The binder in this story covers a largely hydrophobic surface on a phosphatidylglycerol/phosphatidylinositol transfer protein from Smittium culicis. The surface is built from several strands, two exposed loops and the edge of a helix.

Target sequence: MRLGNAILSPKPVKVADSKSVPLNEIITDESDTDDLMNIISVTLDPSYPKRGINISIEGKAEIKETIESASAHVIAKYGFITLIDRMYDLCQLLEENSDIRCPIAPGFHEIKVNATLSSFIPPGWFTVVATAKRDADEKQIGKVVALVKF

The starting binder has 71 residues and four helices: GSSSLADSIFGFFSPEQFRRIYRRLRRYYRRLRRRPSSEETERRLRFVERALRAFREYMGERFDEFAELLE

Predicted structure:
Amino acid sequence: MRLGNAILSPKPVKVADSKSVPLNEIITDESDTDDLMNIISVTLDPSYPKRGINISIEGKAEIKETIESASAHVIAKYGFITLIDRMYDLCQLLEENSDIRCPIAPGFHEIKVNATLSSFIPPGWFTVVATAKRDADEKQIGKVVALVKF
Amino acid sequence: GSSSLADSIFGFFSPEQFRRIYRRLRRYYRRLRRRPSSEETERRLRFVERALRAFREYMGERFDEFAELLE
């Protein structure tokens, strides 16, 4: 004889996993299925950022449609404190850090960049949210979230 | 050309910016302490207290590096 519980089945925990795919130890892909970019991989060396140490970042992605011009909205926070809330010209960022140029053709693209992290990064948790959109129609290209502790 | 978006976000931190964030945290602490208790105020107060402790420990570990910067 089975004893029934009056309690309904627990609701599934709704993680943002339908929109949230880990790419590495710190970066999560939070793009929507309809976004213009499908991120294949983002590889970090070293695998976790460390204050004052150079880091190499290798990204691979598939672009679904031509992107003539694009913007990236970047919000960086230290705990609840907003450090950066800024629009960047994505074409300029790509020109400065890669061989990719606007207009960006559909198809496979990859970049490898190096960054030197400041020795004076404050201790604690940082959150970075970057959302890229095509300028012509504001269609989303992609969205990533980084969560890192220094 | 210079490096990536990571440099733009984290490469801005200098000794002066480190001190500026520390001072901002102290200011927030004083303001939060004067407010009536609420869940949000207490959450922020706990964060700021932990952050201030971490800053002091970090500076203490690197006293030689920070001696000139704490003028």
């Amino acid at each position: 004889m089975r004893l029934g519980n009056a309690i309904l089945s627990p609701k599934p925990v709704k993680v943002a996993d339908s929109k949230s795919v880990p790419l590495n130890e710190i970066i999560t892909d939070e793009s929507d299925t309809d976004d213009l970019m499908n991120i294949i991989s983002v590889t970090l060396d070293p695998s976790y950022p460390k204050r004052g140490i150079n880091i190499s970042i290798e990204g691979k992605a598939e672009i679904k449609e031509t992107i003539e011009s694009a913007s990236a909205h970047v919000i960086a926070k230290y705990g609840f404190i907003t450090l950066i809330d800024r629009m960047y010209d994505l074409c300029q960022l790509l020109e400065e850090n890669s061989d990719i140029r606007c207009p960006i053709a559909p198809g496979f693209h990859e970049i490898k960049v190096n960054a030197t992290l400041s020795s004076f990064i404050p201790p604690g948790w940082f959150t970075v949210v970057a959302t890229a959109k095509r300028d012509a129609d504001e269609k989303q290209i992609g969205k990533v979230v980084a969560l890192v502790k220094f | 050309g210079s490096s990536s978006l990571a440099d733009s976000i984290f490469g801005f931190f200098s000794p002066e910016q480190f001190r500026r964030i520390y001072r901002r945290l102290r200011r927030y602490y004083r303001r939060l302490r004067r407010r009536p208790s609420s869940e949000e105020t207490e959450r922020r107060l706990r964060f700021v207290e932990r952050a201030l402790r971490a800053f002091r420990e970090y500076m203490g570990e690197r006293f030689d590096e920070f001696a000139e910067l704490l003028e």

All structures here are computed, and every effect on binding is an estimate that no experiment has checked. Each variant makes two replacements in the binder and is compared with the best design so far.

## Positions 54 and 58

What do A54E and Y58F do? In the third helix, A54 touches the target's P123, while Y58 lies against its R51 and hydrogen-bonds to the S119 backbone.

The pair is predicted to stabilize the complex and is kept. E54 still meets P123, and F58 gives up the hydrogen bond but touches F120 as well as R51. Nonpolar contact may make up for the lost bond.

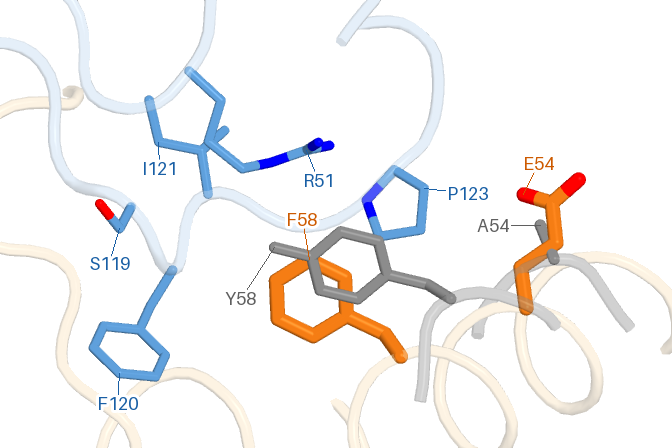
Y58F and A54E near R51, S119, F120 and P123, with old side chains gray, new ones orange and target residues blue. Dashes in these pictures mark polar contacts in a single prediction; the description keeps to bonds found in a majority of the models.

## Positions 13 and 15

How do F13N and P15I fare? F13, in a loop, contacts the target's F120, I121 and P122 and makes a backbone hydrogen bond to S118. P15 also touches F120.

This variant is predicted to destabilize the complex severely, and no reliable binding arrangement emerges. Small, polar asparagine probably cannot fill the ring's hydrophobic site, though losing proline could also disturb the second helix.

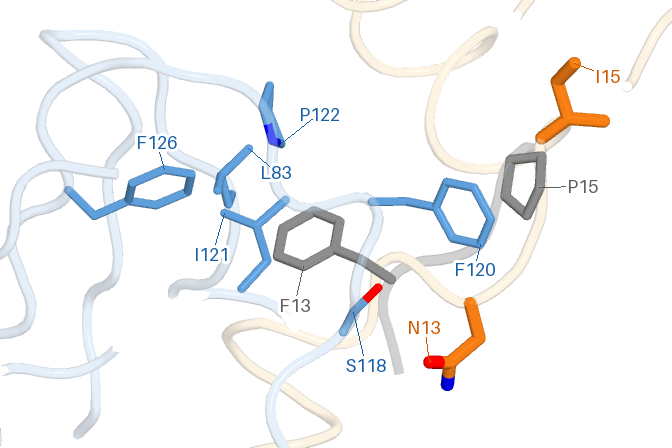
F13N and P15I beside the target's L83, F120, P122 and F126.

## Positions 5 and 15

What about L5F with P15K? L5, in the first helix, touches the target's V74, and P15 rests against its F120.

The model predicts a more stable complex, so both replacements stay. F5 now meets N97, and K15 maintains the F120 contact, plausibly through its long carbon chain. The binder's F10 trades I121 and F126 for L117, so the benefit may involve a resettling of the first helix.

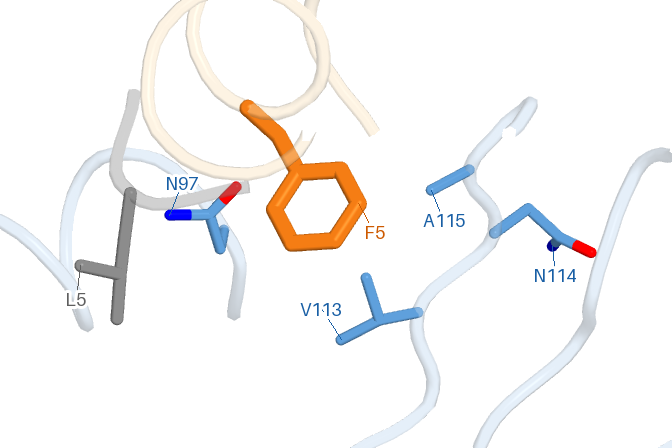
L5F near N97, V113 and A115, with the old binder overlaid on the new pose.

## Positions 66 and 71

What follows from F66Y and E71Q? F66, in the fourth helix, leans on the target's F120, while the terminal E71 has no lasting contact.

Together they are predicted to destabilize the complex. Y66 still reaches F120 and Q71 remains free, but the binder's R62 now sits near the target's R51. Repulsion between these positive charges may contribute.

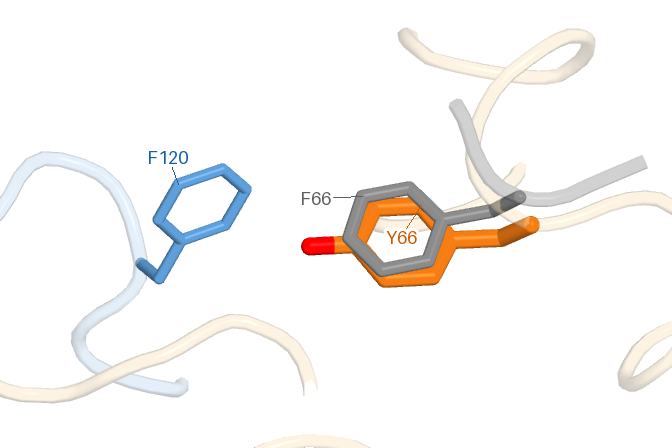
F66Y next to the target's F120.

## Positions 4 and 66

And if F66Y is paired with S4I? S4 hydrogen-bonds to the target's E96, and F66 contacts its F120.

Predicted stability falls. I4, whose side chain cannot hydrogen-bond, only grazes E96, and Y66 loses its hold on F120. Either loss could explain the result.

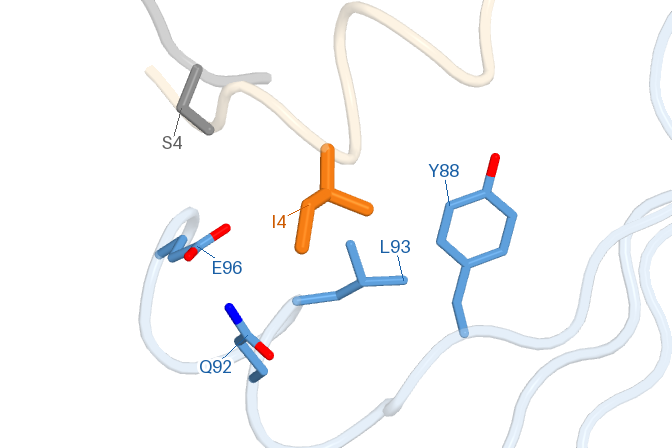
S4I near Q92, L93 and E96, with the old binder overlaid on the new pose.

## Positions 2 and 55

What is the effect of S2Q and F55H? S2 just brushes the target's E96, whereas F55, in the third helix, contacts its Y78, P122 and P123.

The expected effect is to destabilize the complex. Q2 makes no consistent contact, and H55 retains Y78 and P122 but loses P123. Proline rings stack well against aromatic faces, and the smaller, more polar histidine probably covers them less well.

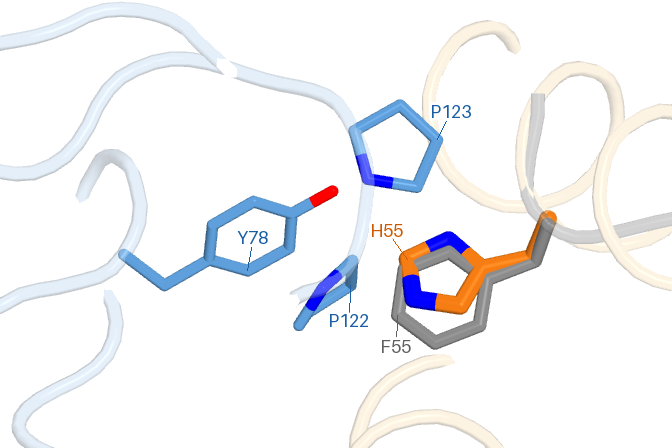
F55H among the target's Y78, P122 and P123.

## Positions 2 and 21

Where do S2A and I21E lead? S2 skims the target's E96, and I21, in the second helix, sits against its L83.

The predicted destabilization is large, leaving the binder without a dependable position on the target. The likelier cause is E21, since burying a charge among hydrophobic side chains is costly.

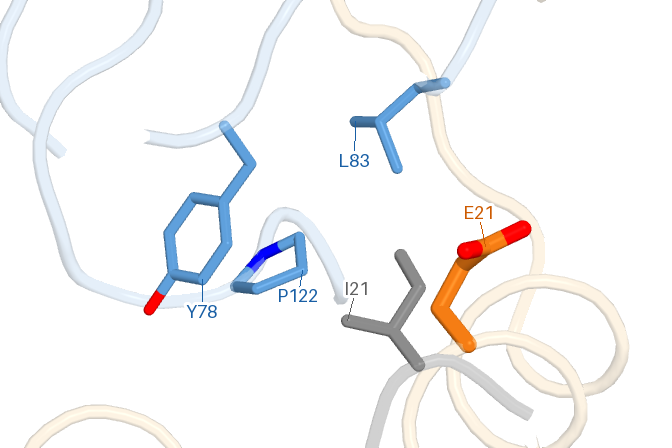
I21E near the target's Y78, L83 and P122.

## Positions 44 and 54

What happens with R44G and E54D? Both sit in the third helix, where R44 lies against the target's F80 and E54 against its P123.

The pair is predicted to destabilize the complex. D54 still touches P123, but G44 has no side chain to offer F80. Glycine and aspartate are also poorer helix formers than the residues they replace, which may add to the cost.

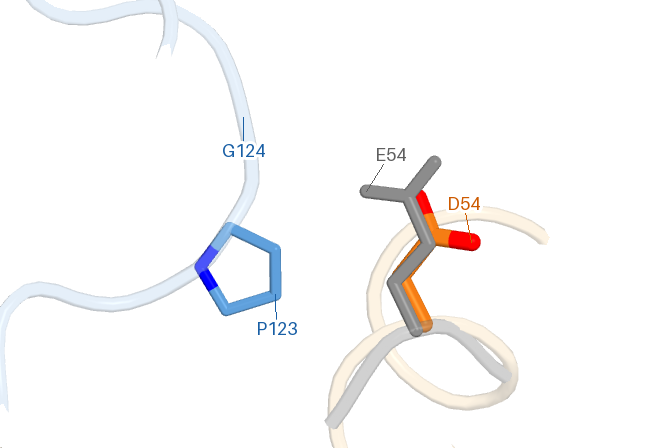
E54D beside the target's P123 and G124.

## Positions 9 and 12

How does the first helix respond to I9S and F12Y? I9 currently has no stable partner on the target, while F12 contacts its L83 and I84.

The complex is computed to be less stable. S9 makes no contact either, and Y12 leaves both hydrophobic partners and merely grazes S118. The binder's F10 also loses L117, suggesting reduced nonpolar contact along this helix.

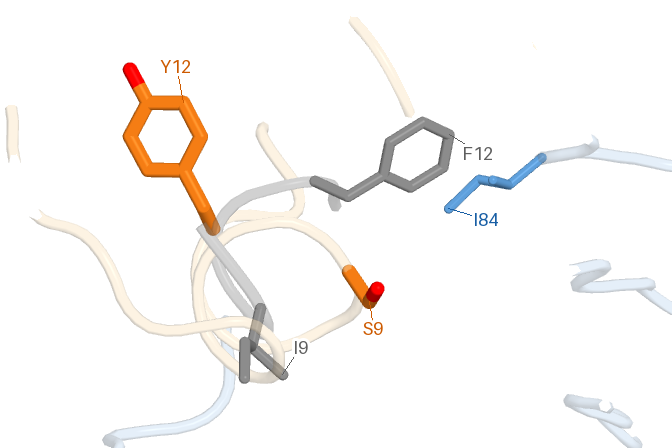
F12Y and I9S near I84, with the old binder overlaid on the new pose.

## Positions 5 and 58

What if F5L and F58Y restore two starting residues? F5 touches the target's N97, and F58 its R51.

This reversal is predicted to destabilize the complex, even though L5 returns to V74 and Y58 regains its hydrogen bond to the S119 backbone. The contacts offer no clear explanation, but an extra hydrogen bond does not guarantee a better prediction.

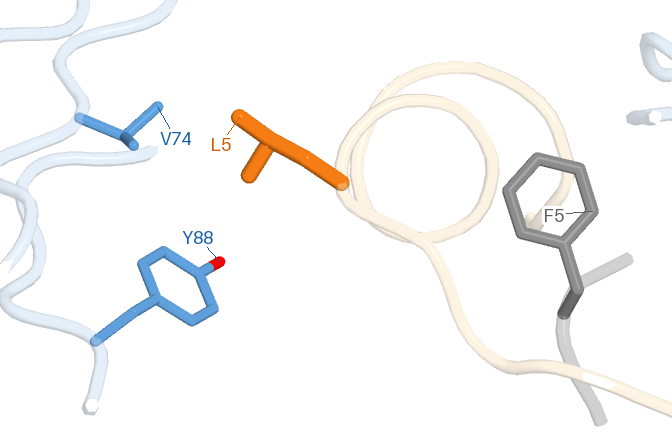
F5L near V74 and Y88, with the old binder overlaid on the new pose.

## Positions 5 and 10

What comes of F5Y and F10K? F5 meets the target's N97, and F10 lies against its A115 and L117.

The modeled complex loses stability. Y5 finds Y88, Q92 and L93 and hydrogen-bonds with the D89 backbone and, through its own backbone, with E96. K10, however, has no steady partner, and that lost hydrophobic contact may outweigh the gains.

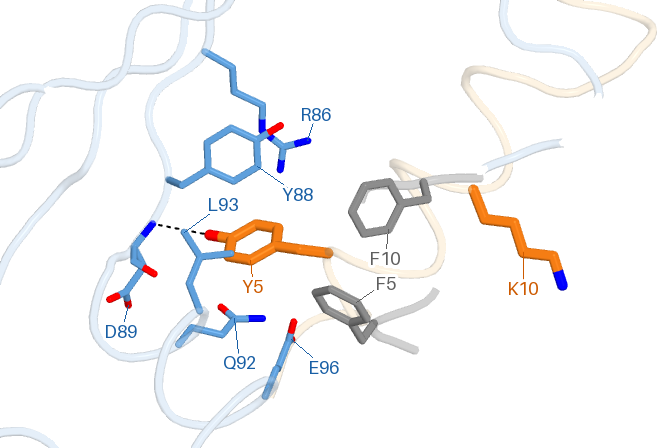
F5Y and F10K with Y88, D89, L93 and E96, the old binder overlaid on the new pose.

## Positions 12 and 47

What do F12I and F47L change? F12 contacts the target's L83 and I84, and F47, in the third helix, spans its Y78, G79 and F80.

They are predicted to destabilize the complex sharply, and the model cannot place the binder with confidence. Both new residues are hydrophobic, so the size and flat shape of one or both rings probably matter.

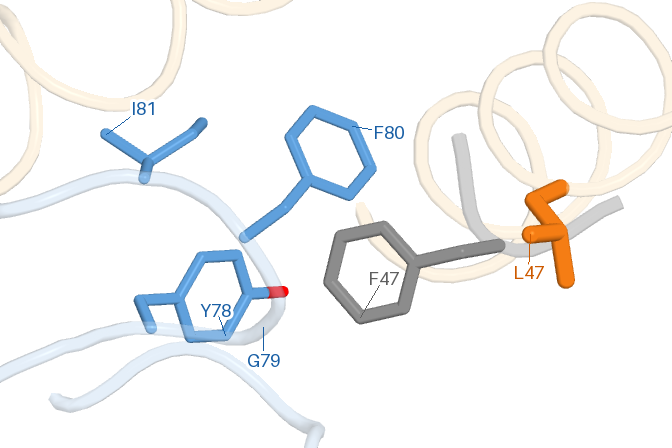
F47L beside the target's Y78, G79, F80 and I81.

## Positions 5 and 12

How does F5Y behave alongside F12V? F5 starts against the target's N97, and F12 against its L83 and I84.

A less stable complex is predicted, with the binder shifted. Y5 settles among A72, V74, L90, L93 and A130, while V12 loses touch with the target. F12 may help hold the first helix in place.

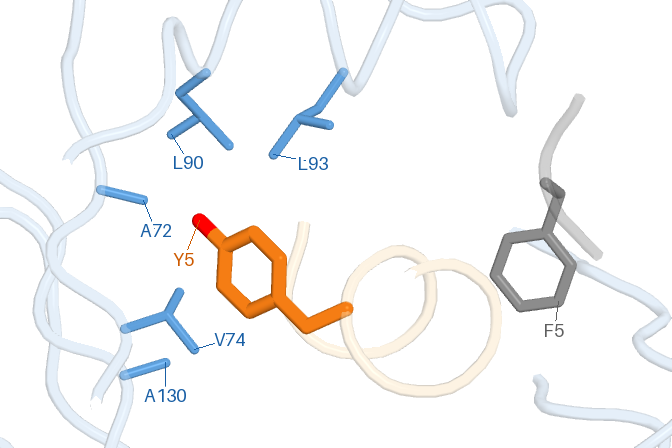
F5Y among A72, V74, L90, L93 and A130, with the old binder overlaid on the new pose.

## Positions 44 and 65

What about R44V and E65W? R44 rests on the target's F80, and E65, in the fourth helix, lightly touches its F120.

The prediction is a steep loss of stability, with no trustworthy bound structure. Short, branched valine may suit neither the helix nor F80, and bulky tryptophan may crowd its surroundings, but no contacts are available to settle this.

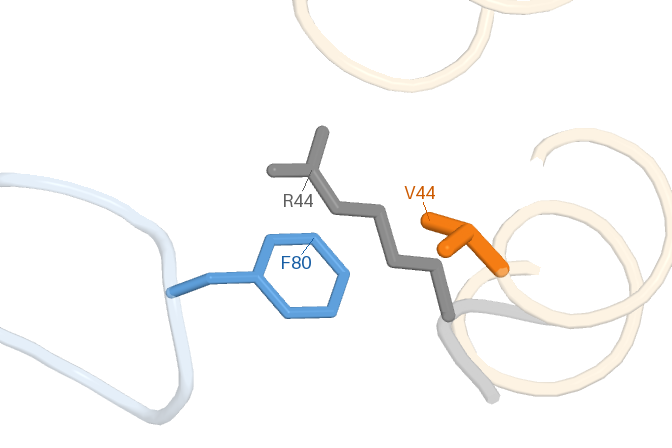
R44V next to the target's F80.

## Positions 7 and 21

What do D7E and I21L bring? D7 makes no persistent contact, and I21 touches the target's L83.

These replacements are predicted to stabilize the complex and join the best design so far. L21 reaches Y78 as well as L83, and the longer E7 brushes N114, A115 and T116. Leucine's shape may fit this hydrophobic site better, and both new residues tend to favor helices.

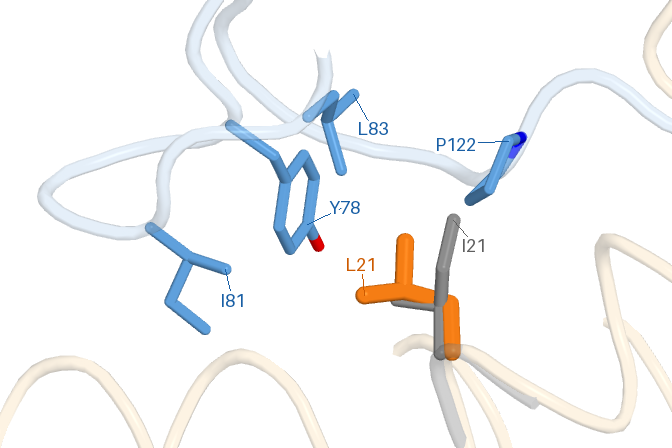
I21L among the target's Y78, I81, L83 and P122.

## Positions 24 and 44

How do R24Y and R44M turn out? R24, in the second helix, hydrogen-bonds to the backbone of the target's T82, and R44 contacts its F80.

The variant is expected to destabilize the complex. Y24 touches I81 but forfeits the hydrogen bond, while M44 preserves the F80 contact. The lost bond or the removal of two positive charges could be responsible.

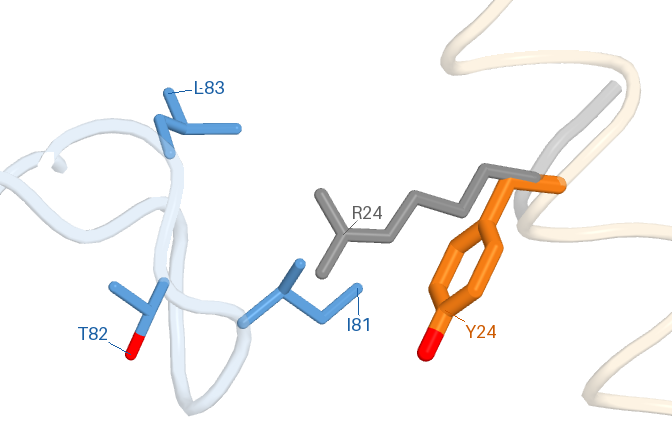
R24Y beside the target's I81, T82 and L83.

## Positions 8 and 32

What happens with S8I and L32F? Neither S8, in the first helix, nor L32, in the second, has a regular contact with the target.

The pair is predicted to stabilize the complex and is carried forward. I8 reaches the target's Y88 and F32 its F80, while the binder's L21 adds I81. The larger nonpolar side chains probably help by covering more aromatic surface.

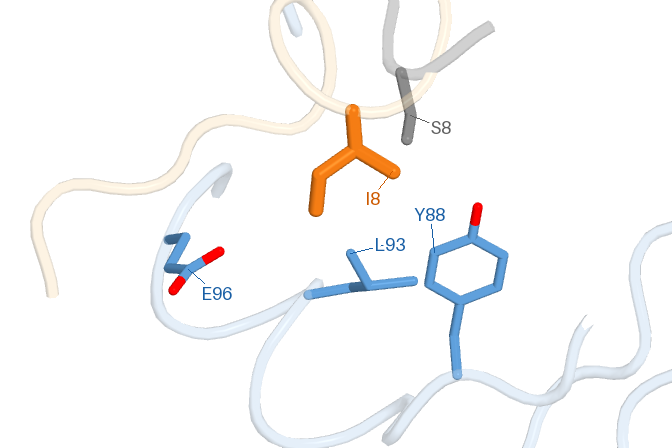
S8I near the target's Y88, L93 and E96.

## Positions 10 and 12

What is the result of F10Q and F12V? By now F10 only grazes the target's L117 and S118, and F12 its I84.

Predicted stability drops and the binder shifts. Q10 skims T116 and V12 meets A76 and I84, but the binder's F13 loses P122 and its hydrogen bond to S118. Even lightly touching rings may help position their neighbors.

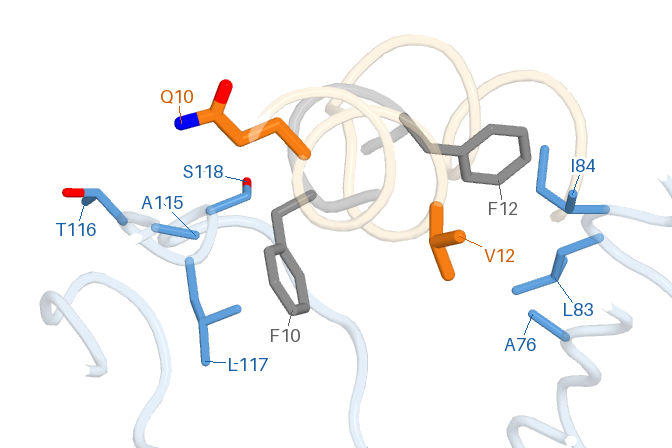
F10Q and F12V near the target's A76, I84, T116, L117 and S118.

## What this target wants

The best design overall carries L5F, D7E, S8I, P15K, I21L, L32F, A54E and Y58F. It is predicted to form a far more stable complex than the starting binder, with a confidently modeled interface.

Final sequence: GSSSFAEIIFGFFSKEQFRRLYRRLRRYYRRFRRRPSSEETERRLRFVERALREFREFMGERFDEFAELLE

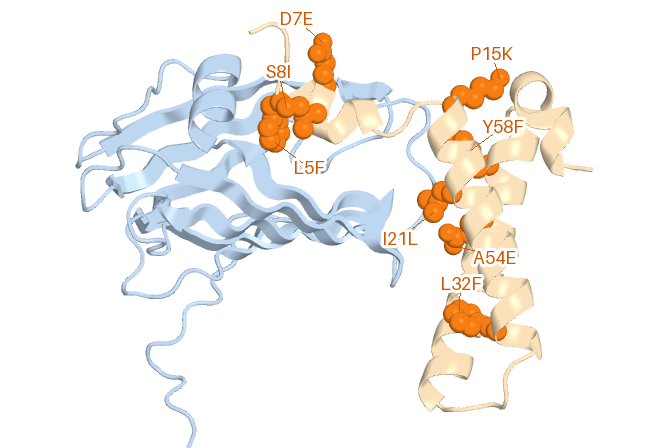
The final complex, with the target pale blue, the binder pale orange and side chains that differ from the start as orange spheres.

The predictions favor hydrophobic, often aromatic, cover for two target patches. Around the target's F120 to P123, that means phenylalanine at binder positions 13, 18, 55, 58 and 66. From its Y78 to L83, the binder's L21, L25, Y28, F32, F47 and V48 do the work, and I8 extends the interface to Y88. Polar residues fit at the edges, where the binder's R44 lies against F80, E54 against P123 and K15 against F120.

The models also favor retaining phenylalanine at binder positions 5, 10 and 12, although these are not among the final design's firm contacts. They argue against charge at 10 or 21, smaller side chains at 13, 47 or 55, tyrosine at 66, and replacing R24 or R44. Because replacements always came in pairs, each single-position preference remains an inference.